# A minibinder for a Mucorales ricin B lectin domain-containing protein

Target sequence: MSSGFPENTYFYIKTSTGQNVVDVHQGSIDKTGEDSDNQLWRFENGFLINKKSDLVLDIEGGDLKVEKKILQYDRKHTRAHNQRWGYRDGFVYIRADPRIVLDIKGEDEDEGTKVITFKRKLEDNADQQWIIEPVE

Starting binder: DLEEIIVKIIRELRKIIEDFLGKIENEDVSVDDADLDVLQDLYEELWFYMEDIEEYEVYTNIQDSFDKIYDRFYDVLDKYDDDDDDEEEEEEEE

Folding the sequences together gives this model.
Amino acid sequence: MSSGFPENTYFYIKTSTGQNVVDVHQGSIDKTGEDSDNQLWRFENGFLINKKSDLVLDIEGGDLKVEKKILQYDRKHTRAHNQRWGYRDGFVYIRADPRIVLDIKGEDEDEGTKVITFKRKLEDNADQQWIIEPVE
Amino acid sequence: DLEEIIVKIIRELRKIIEDFLGKIENEDVSVDDADLDVLQDLYEELWFYMEDIEEYEVYTNIQDSFDKIYDRFYDVLDKYDDDDDDEEEEEEEE
Repeated sequence: MSSGFPENTYFYIKTSTGQNVVDVHQGSIDKTGEDSDNQLWRFENGFLINKKSDLVLDIEGGDLKVEKKILQYDRKHTRAHNQRWGYRDGFVYIRADPRIVLDIKGEDEDEGTKVITFKRKLEDNADQQWIIEPVE
Repeated sequence: DLEEIIVKIIRELRKIIEDFLGKIENEDVSVDDADLDVLQDLYEELWFYMEDIEEYEVYTNIQDSFDKIYDRFYDVLDKYDDDDDDEEEEEEEE
């Protein structure tokens, strides 16, 4: 299990409290909507592919840096390092630089709060802890 | 000593990664997706072992060495992935 994500299924990427999920329509977290394909992802070869758009989770600007916005973008055939993710120990991390992880901006889990890249924190890291919940 | 064992594992993984990179850099054979996946898996495992020693002073010395390996790995990925031109700066204007 090299990626840590479930294979051959769609899943939610949930905040540590389980109350909100990643929804890249706005690059933010949002409450779970039972009929919202914007909030479902599948994993393939490092890419997190959105069910509704078929676009992939992407770091804005193409650079592996912290405090970058997260968006959905066309799957790259080359230089896709800003679109290849892994999951381990509750972190959603960049495979090329696992020090960079998904983070809730400002440590506030309110609906609509933006998701960004940030440096991995070993403590006080609830804003960087994600629950991967497959759909049945 | 658990730290000493983990440092030894890190050094062996680094050596394996460096040997792999060297063969790719110095050989006239192409690299395919499976080869890149193996290299990426090894690279990720190295980082996860480094987390177990992050609180120790030795981490900084190993990390500096590993950042140089990362640069080589990134160069390999660019060379292999460059079958089609990619727009480099489109996203900075958003």

All structures and binding outcomes here are computed predictions rather than measurements.

## Across the binder

Q: What follows from Q to K at position 40 (helix 2), D to A at position 81 (helix 3) and E to Q at position 94 (the tail)?

A: The variant ranks worse and is dropped. Neither it nor the starting binder has a reliable pose, so contacts cannot explain why.

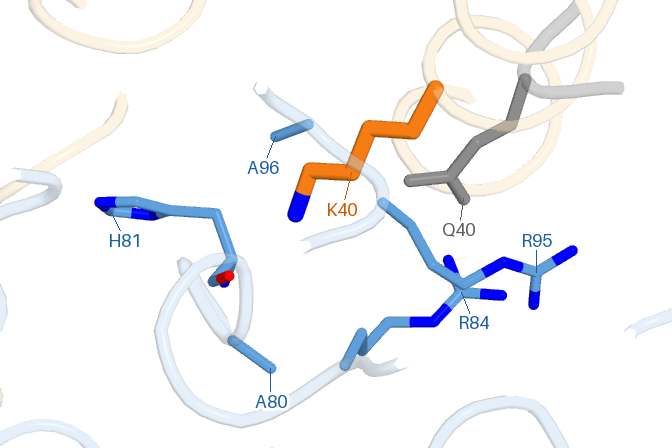
Q to K at position 40 near target R95 and A96, with the old side chain gray, the new one orange and target residues blue. In every panel, a dashed line is a polar contact in that particular model; a bond that most other predictions lack is treated as absent in the text.

Q: How does the binder fare with E to F at position 51 and D to K at position 52 in helix 2, plus Y to M at position 74 in helix 3?

A: It ranks far better and becomes the parent sequence, the design that subsequent substitutions build on. A defined pose appears: binder F51 rests against target P98, R99 and R120, and binder M74 against target H81, while K52 finds no consistent partner. The new packing plausibly helps, but this trial cannot divide the credit.

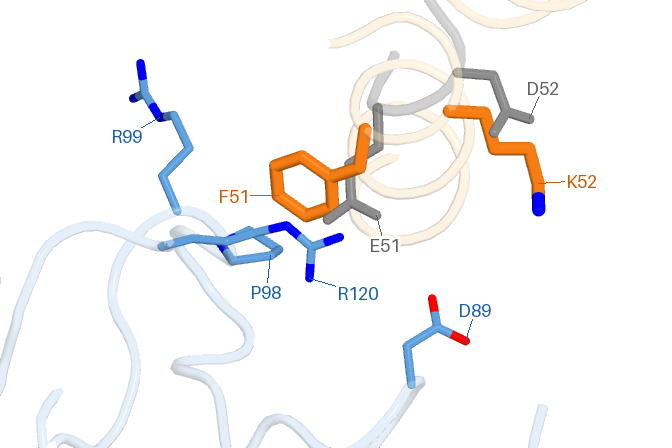
E to F at position 51 and D to K at position 52, with target P98, R99 and R120.

## Helix 2

Q: What does F to I at position 51 do?

A: It is predicted to destabilize the complex, so F51 stays. Isoleucine retains target R120 but loses P98 and R99, probably because its short, branched side chain covers less surface.

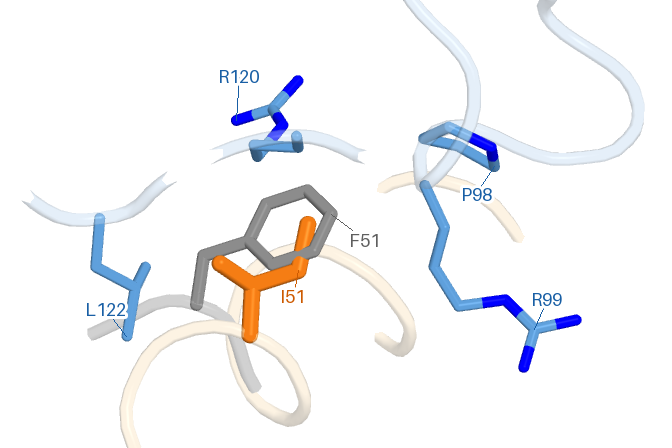
F to I at position 51, with target P98, R99 and R120.

Q: And Y to I at position 43?

A: The ranking holds level, and Y43 is kept. Although the pose shifts, both side chains only graze target A96, suggesting little depends on the ring here.

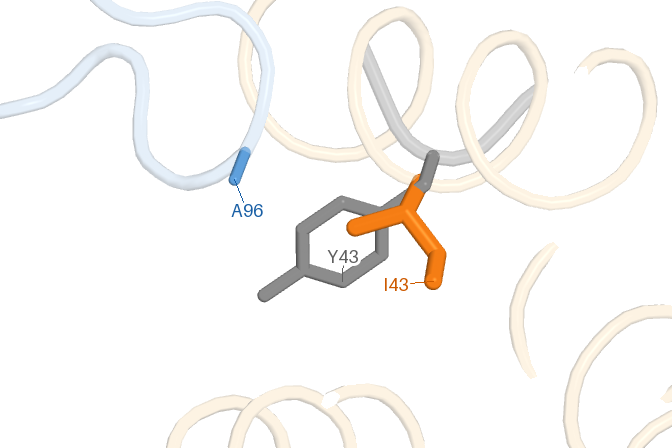
Y to I at position 43, with target A96.

Q: What about F to M at position 51?

A: Methionine comes out behind in the prediction and is discarded. It reaches the same target residues as phenylalanine, while binder Y43 gains a hydrogen bond to the target's A96 backbone and binder D82 packs against target T78. These contacts do not explain the decline; perhaps a rigid, flat ring fits proline and arginine better than a flexible chain.

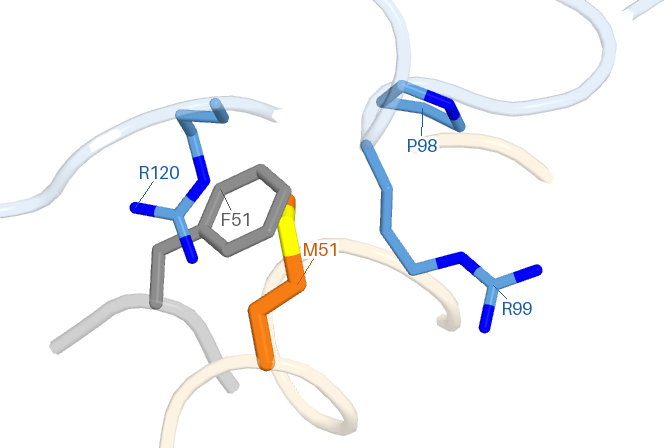
F to M at position 51, with target P98, R99 and R120.

## The tail and the helices

Q: What happens with E to M at position 88, in the tail?

A: The prediction is essentially unchanged, as is the parent sequence. Neither side chain holds a contact with the target.

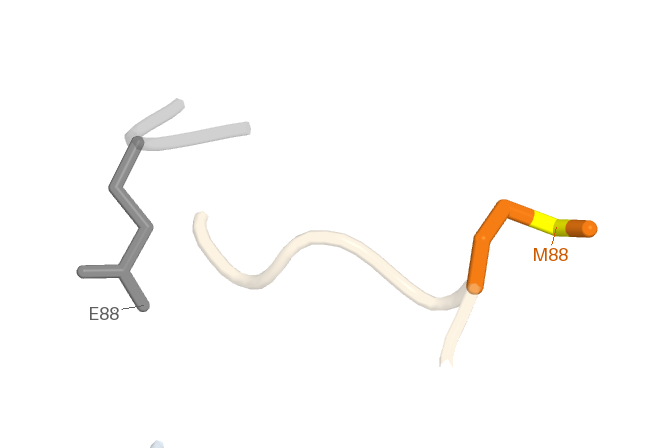
E to M at position 88, with the old binder overlaid on the new pose.

Q: How does M to F at position 74, in helix 3, compare?

A: The two rank about equally, and M74 remains. Methionine touches target H81, and phenylalanine also reaches L64 and A96. The site seems to accept either hydrophobic shape without rewarding the extra contact.

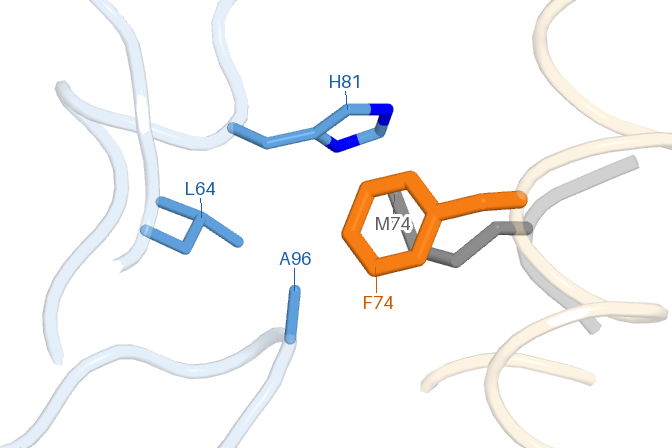
M to F at position 74, with target L64, H81 and A96.

Q: What comes of F to Q at position 51, in helix 2?

A: This ranks far worse and is rejected. Packing against target P98, R99 and R120 gives way to an uncertain pose. With the isoleucine and methionine results, this suggests the site needs a nonpolar group, preferably aromatic.

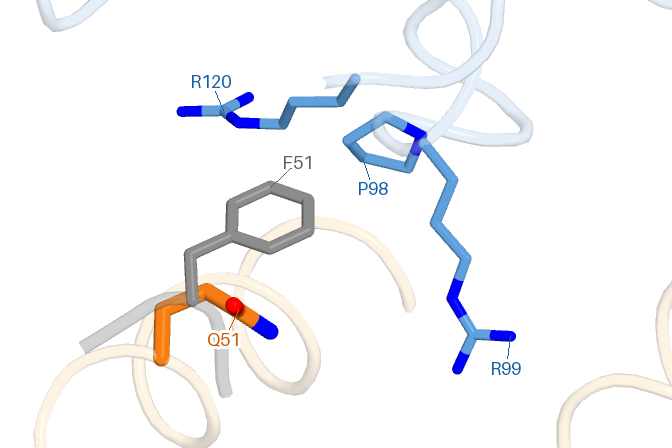
F to Q at position 51, with target P98, R99 and R120.

Q: What is the effect of E to I at position 44, in helix 2?

A: It is predicted to stabilize the complex and enters the parent sequence. Glutamate packed against target Y93 and R95, hydrogen-bonding to the first and forming a salt bridge with the second. Isoleucine keeps only the packing and extends it to target P98, which binder F48 releases as the pose shifts. Hydrophobic cover may be worth more here than polar bonds that compete with water.

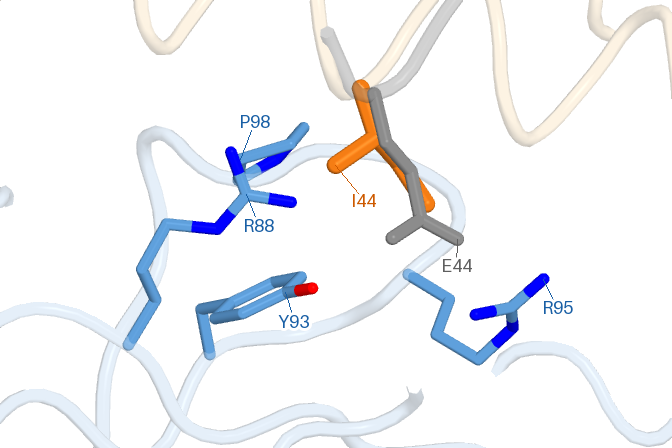
E to I at position 44, with target Y93, R95 and P98.

Q: And E to H at position 93, in the tail?

A: It comes out even and is not adopted. Glutamate merely brushed target E60, and histidine has no lasting partner, so little appears to be at stake.

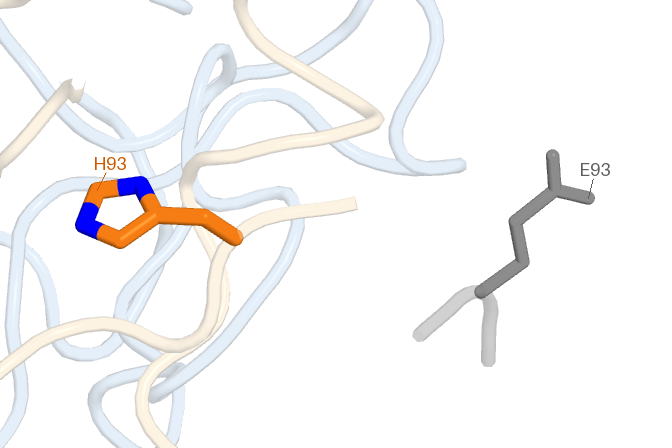
E to H at position 93, with the old binder overlaid on the new pose.

Q: How does helix 3 take D to A at position 67, M to Y at position 74 and D to E at position 78?

A: The combination ranks worse and is set aside. Binder A67 loses a faint contact with target R99. Binder Y74 keeps target H81 but loses L64, which methionine reaches in the current pose. Binder E78 trades a hydrogen bond to target H81 for packing and a salt bridge with R79, and binder F73 leaves target A96. A poorer fit around H81 could be responsible, but no substitution is isolated.

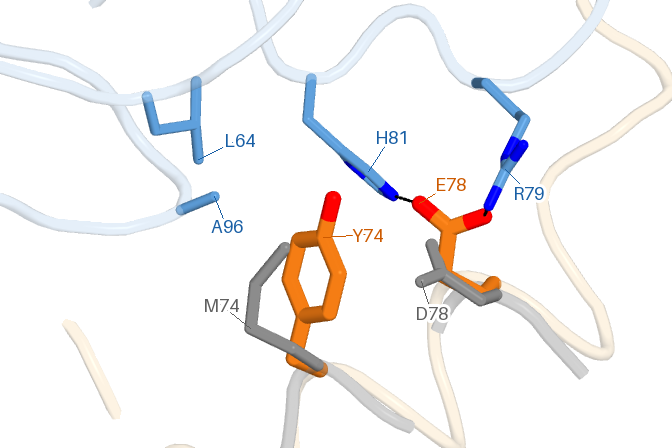
M to Y at position 74 and D to E at position 78, with target L64, R79 and H81.

Q: What results from D to Q at position 41 (helix 2), D to T at position 83 (helix 3) and D to H at position 85 (the tail)?

A: The ranking scarcely moves, and the parent sequence stands. Binder D41 packed against target M1 and paired with R95, whereas glutamine just skims S2 and R95. Position 83 stays unengaged, and position 85 loses a light touch on target T78. Binder E45 and D81 also let go of target M1 and R79, respectively. These contacts seem dispensable.

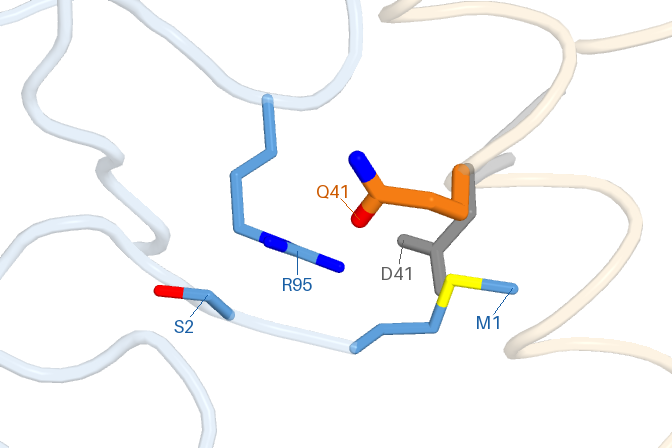
D to Q at position 41, with target M1, S2 and R95.

## The helices and the loops beside helix 2

Q: What does Y to K at position 70, in helix 3, do?

A: Lysine comes out ahead in the prediction and is carried forward. It packs against target D97 as tyrosine did but adds a salt bridge, which plausibly outweighs repulsion from nearby R99. The pose also shifts: binder D37 meets target M1, and binder D41 and Y43 hydrogen-bond to the target backbone at S2 and A96. Binder D37 loses target R84, while binder Q40 and D41 lose R95, so the gain may not be purely local.

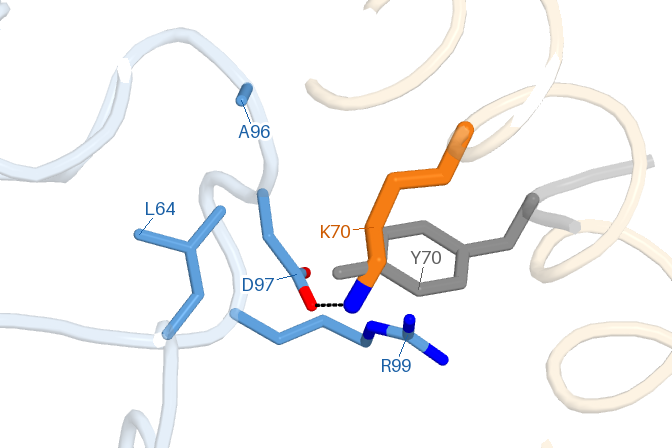
Y to K at position 70, with target D97 and R99.

Q: What about D to N at position 41, in helix 2?

A: It ranks about the same, leaving D41 in place. The hydrogen bond to the target's S2 backbone fades to light contact with S2 and R95, and binder D37 leaves target M1. This edge again appears forgiving.

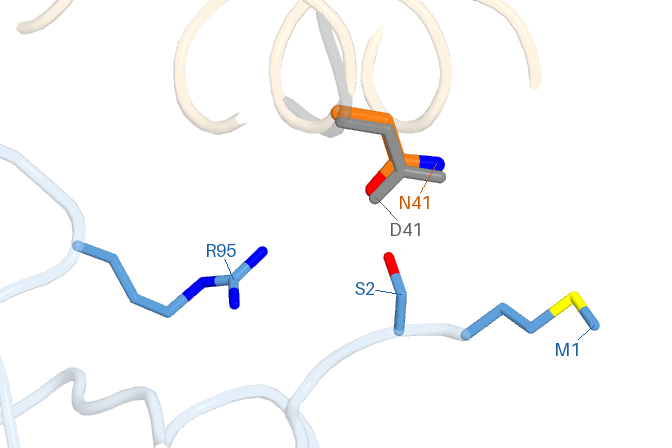
D to N at position 41, with target M1, S2 and R95.

Q: And D to T at position 32, in the loop before helix 2?

A: The prediction shows no clear difference, so D32 stays. Neither residue engages the target consistently.

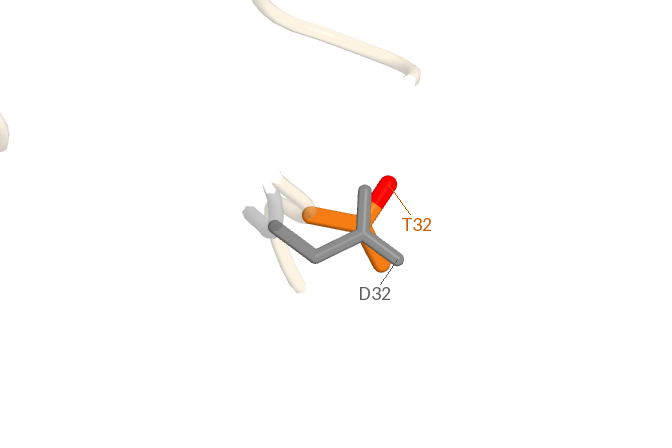
D to T at position 32, with no target residue close enough to draw.

Q: How does E to L at position 54, in the loop after helix 2, fare?

A: Leucine ranks worse and is not kept. A salt bridge to target R120 is exchanged for packing against L122. Binder Q63 also goes from hydrogen-bonding with target R99 to packing against it, and binder K70 loses its bridge to target D97 while moving away from R99. The hydrophobic contact apparently cannot repay the lost polar ones.

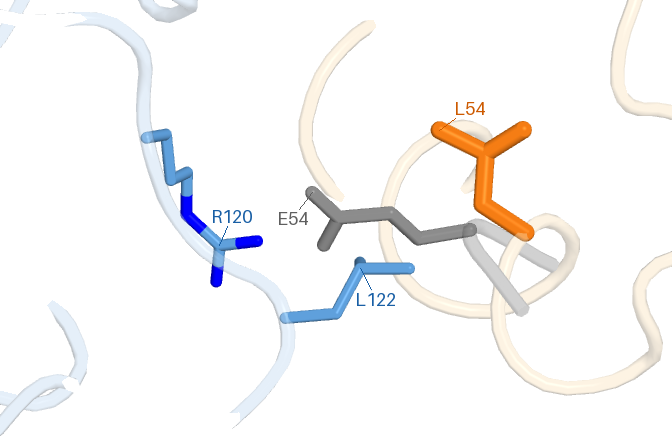
E to L at position 54, with target R120 and L122.

## The whole interface

The best design carries I44, F51, K52, K70 and M74, has a confidently predicted interface and ranks far better than the start.

Final binder: DLEEIIVKIIRELRKIIEDFLGKIENEDVSVDDADLDVLQDLYIELWFYMFKIEEYEVYTNIQDSFDKIKDRFMDVLDKYDDDDDDEEEEEEEE

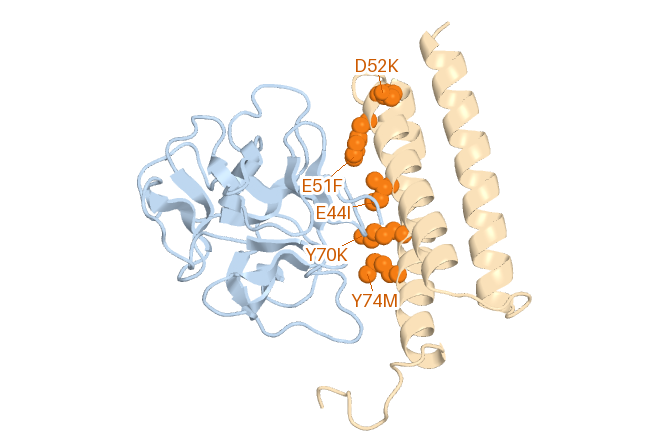
The final complex, with the target pale blue, the binder pale orange and side chains that differ from the start as orange spheres.

The predictions favor a hydrophobic face on binder helix 2: phenylalanine at 51 against target P98, R99 and R120, and isoleucine at 44 against Y93 and R95. Binder W47 and F48 extend this face, though neither is varied. On helix 3, position 74 accepts methionine or phenylalanine against target H81, beside binder L77 and the hydrogen-bonding D78.

Around this packing, the predictions favor matched charges: binder K70 with target D97, and binder E54 with target R120. They disfavor aliphatic or polar replacements for F51, leucine at 54, and the combination of A67, Y74 and E78. The substitutions tried at binder positions 32, 41 and 43, and singly in the tail, make little predicted difference.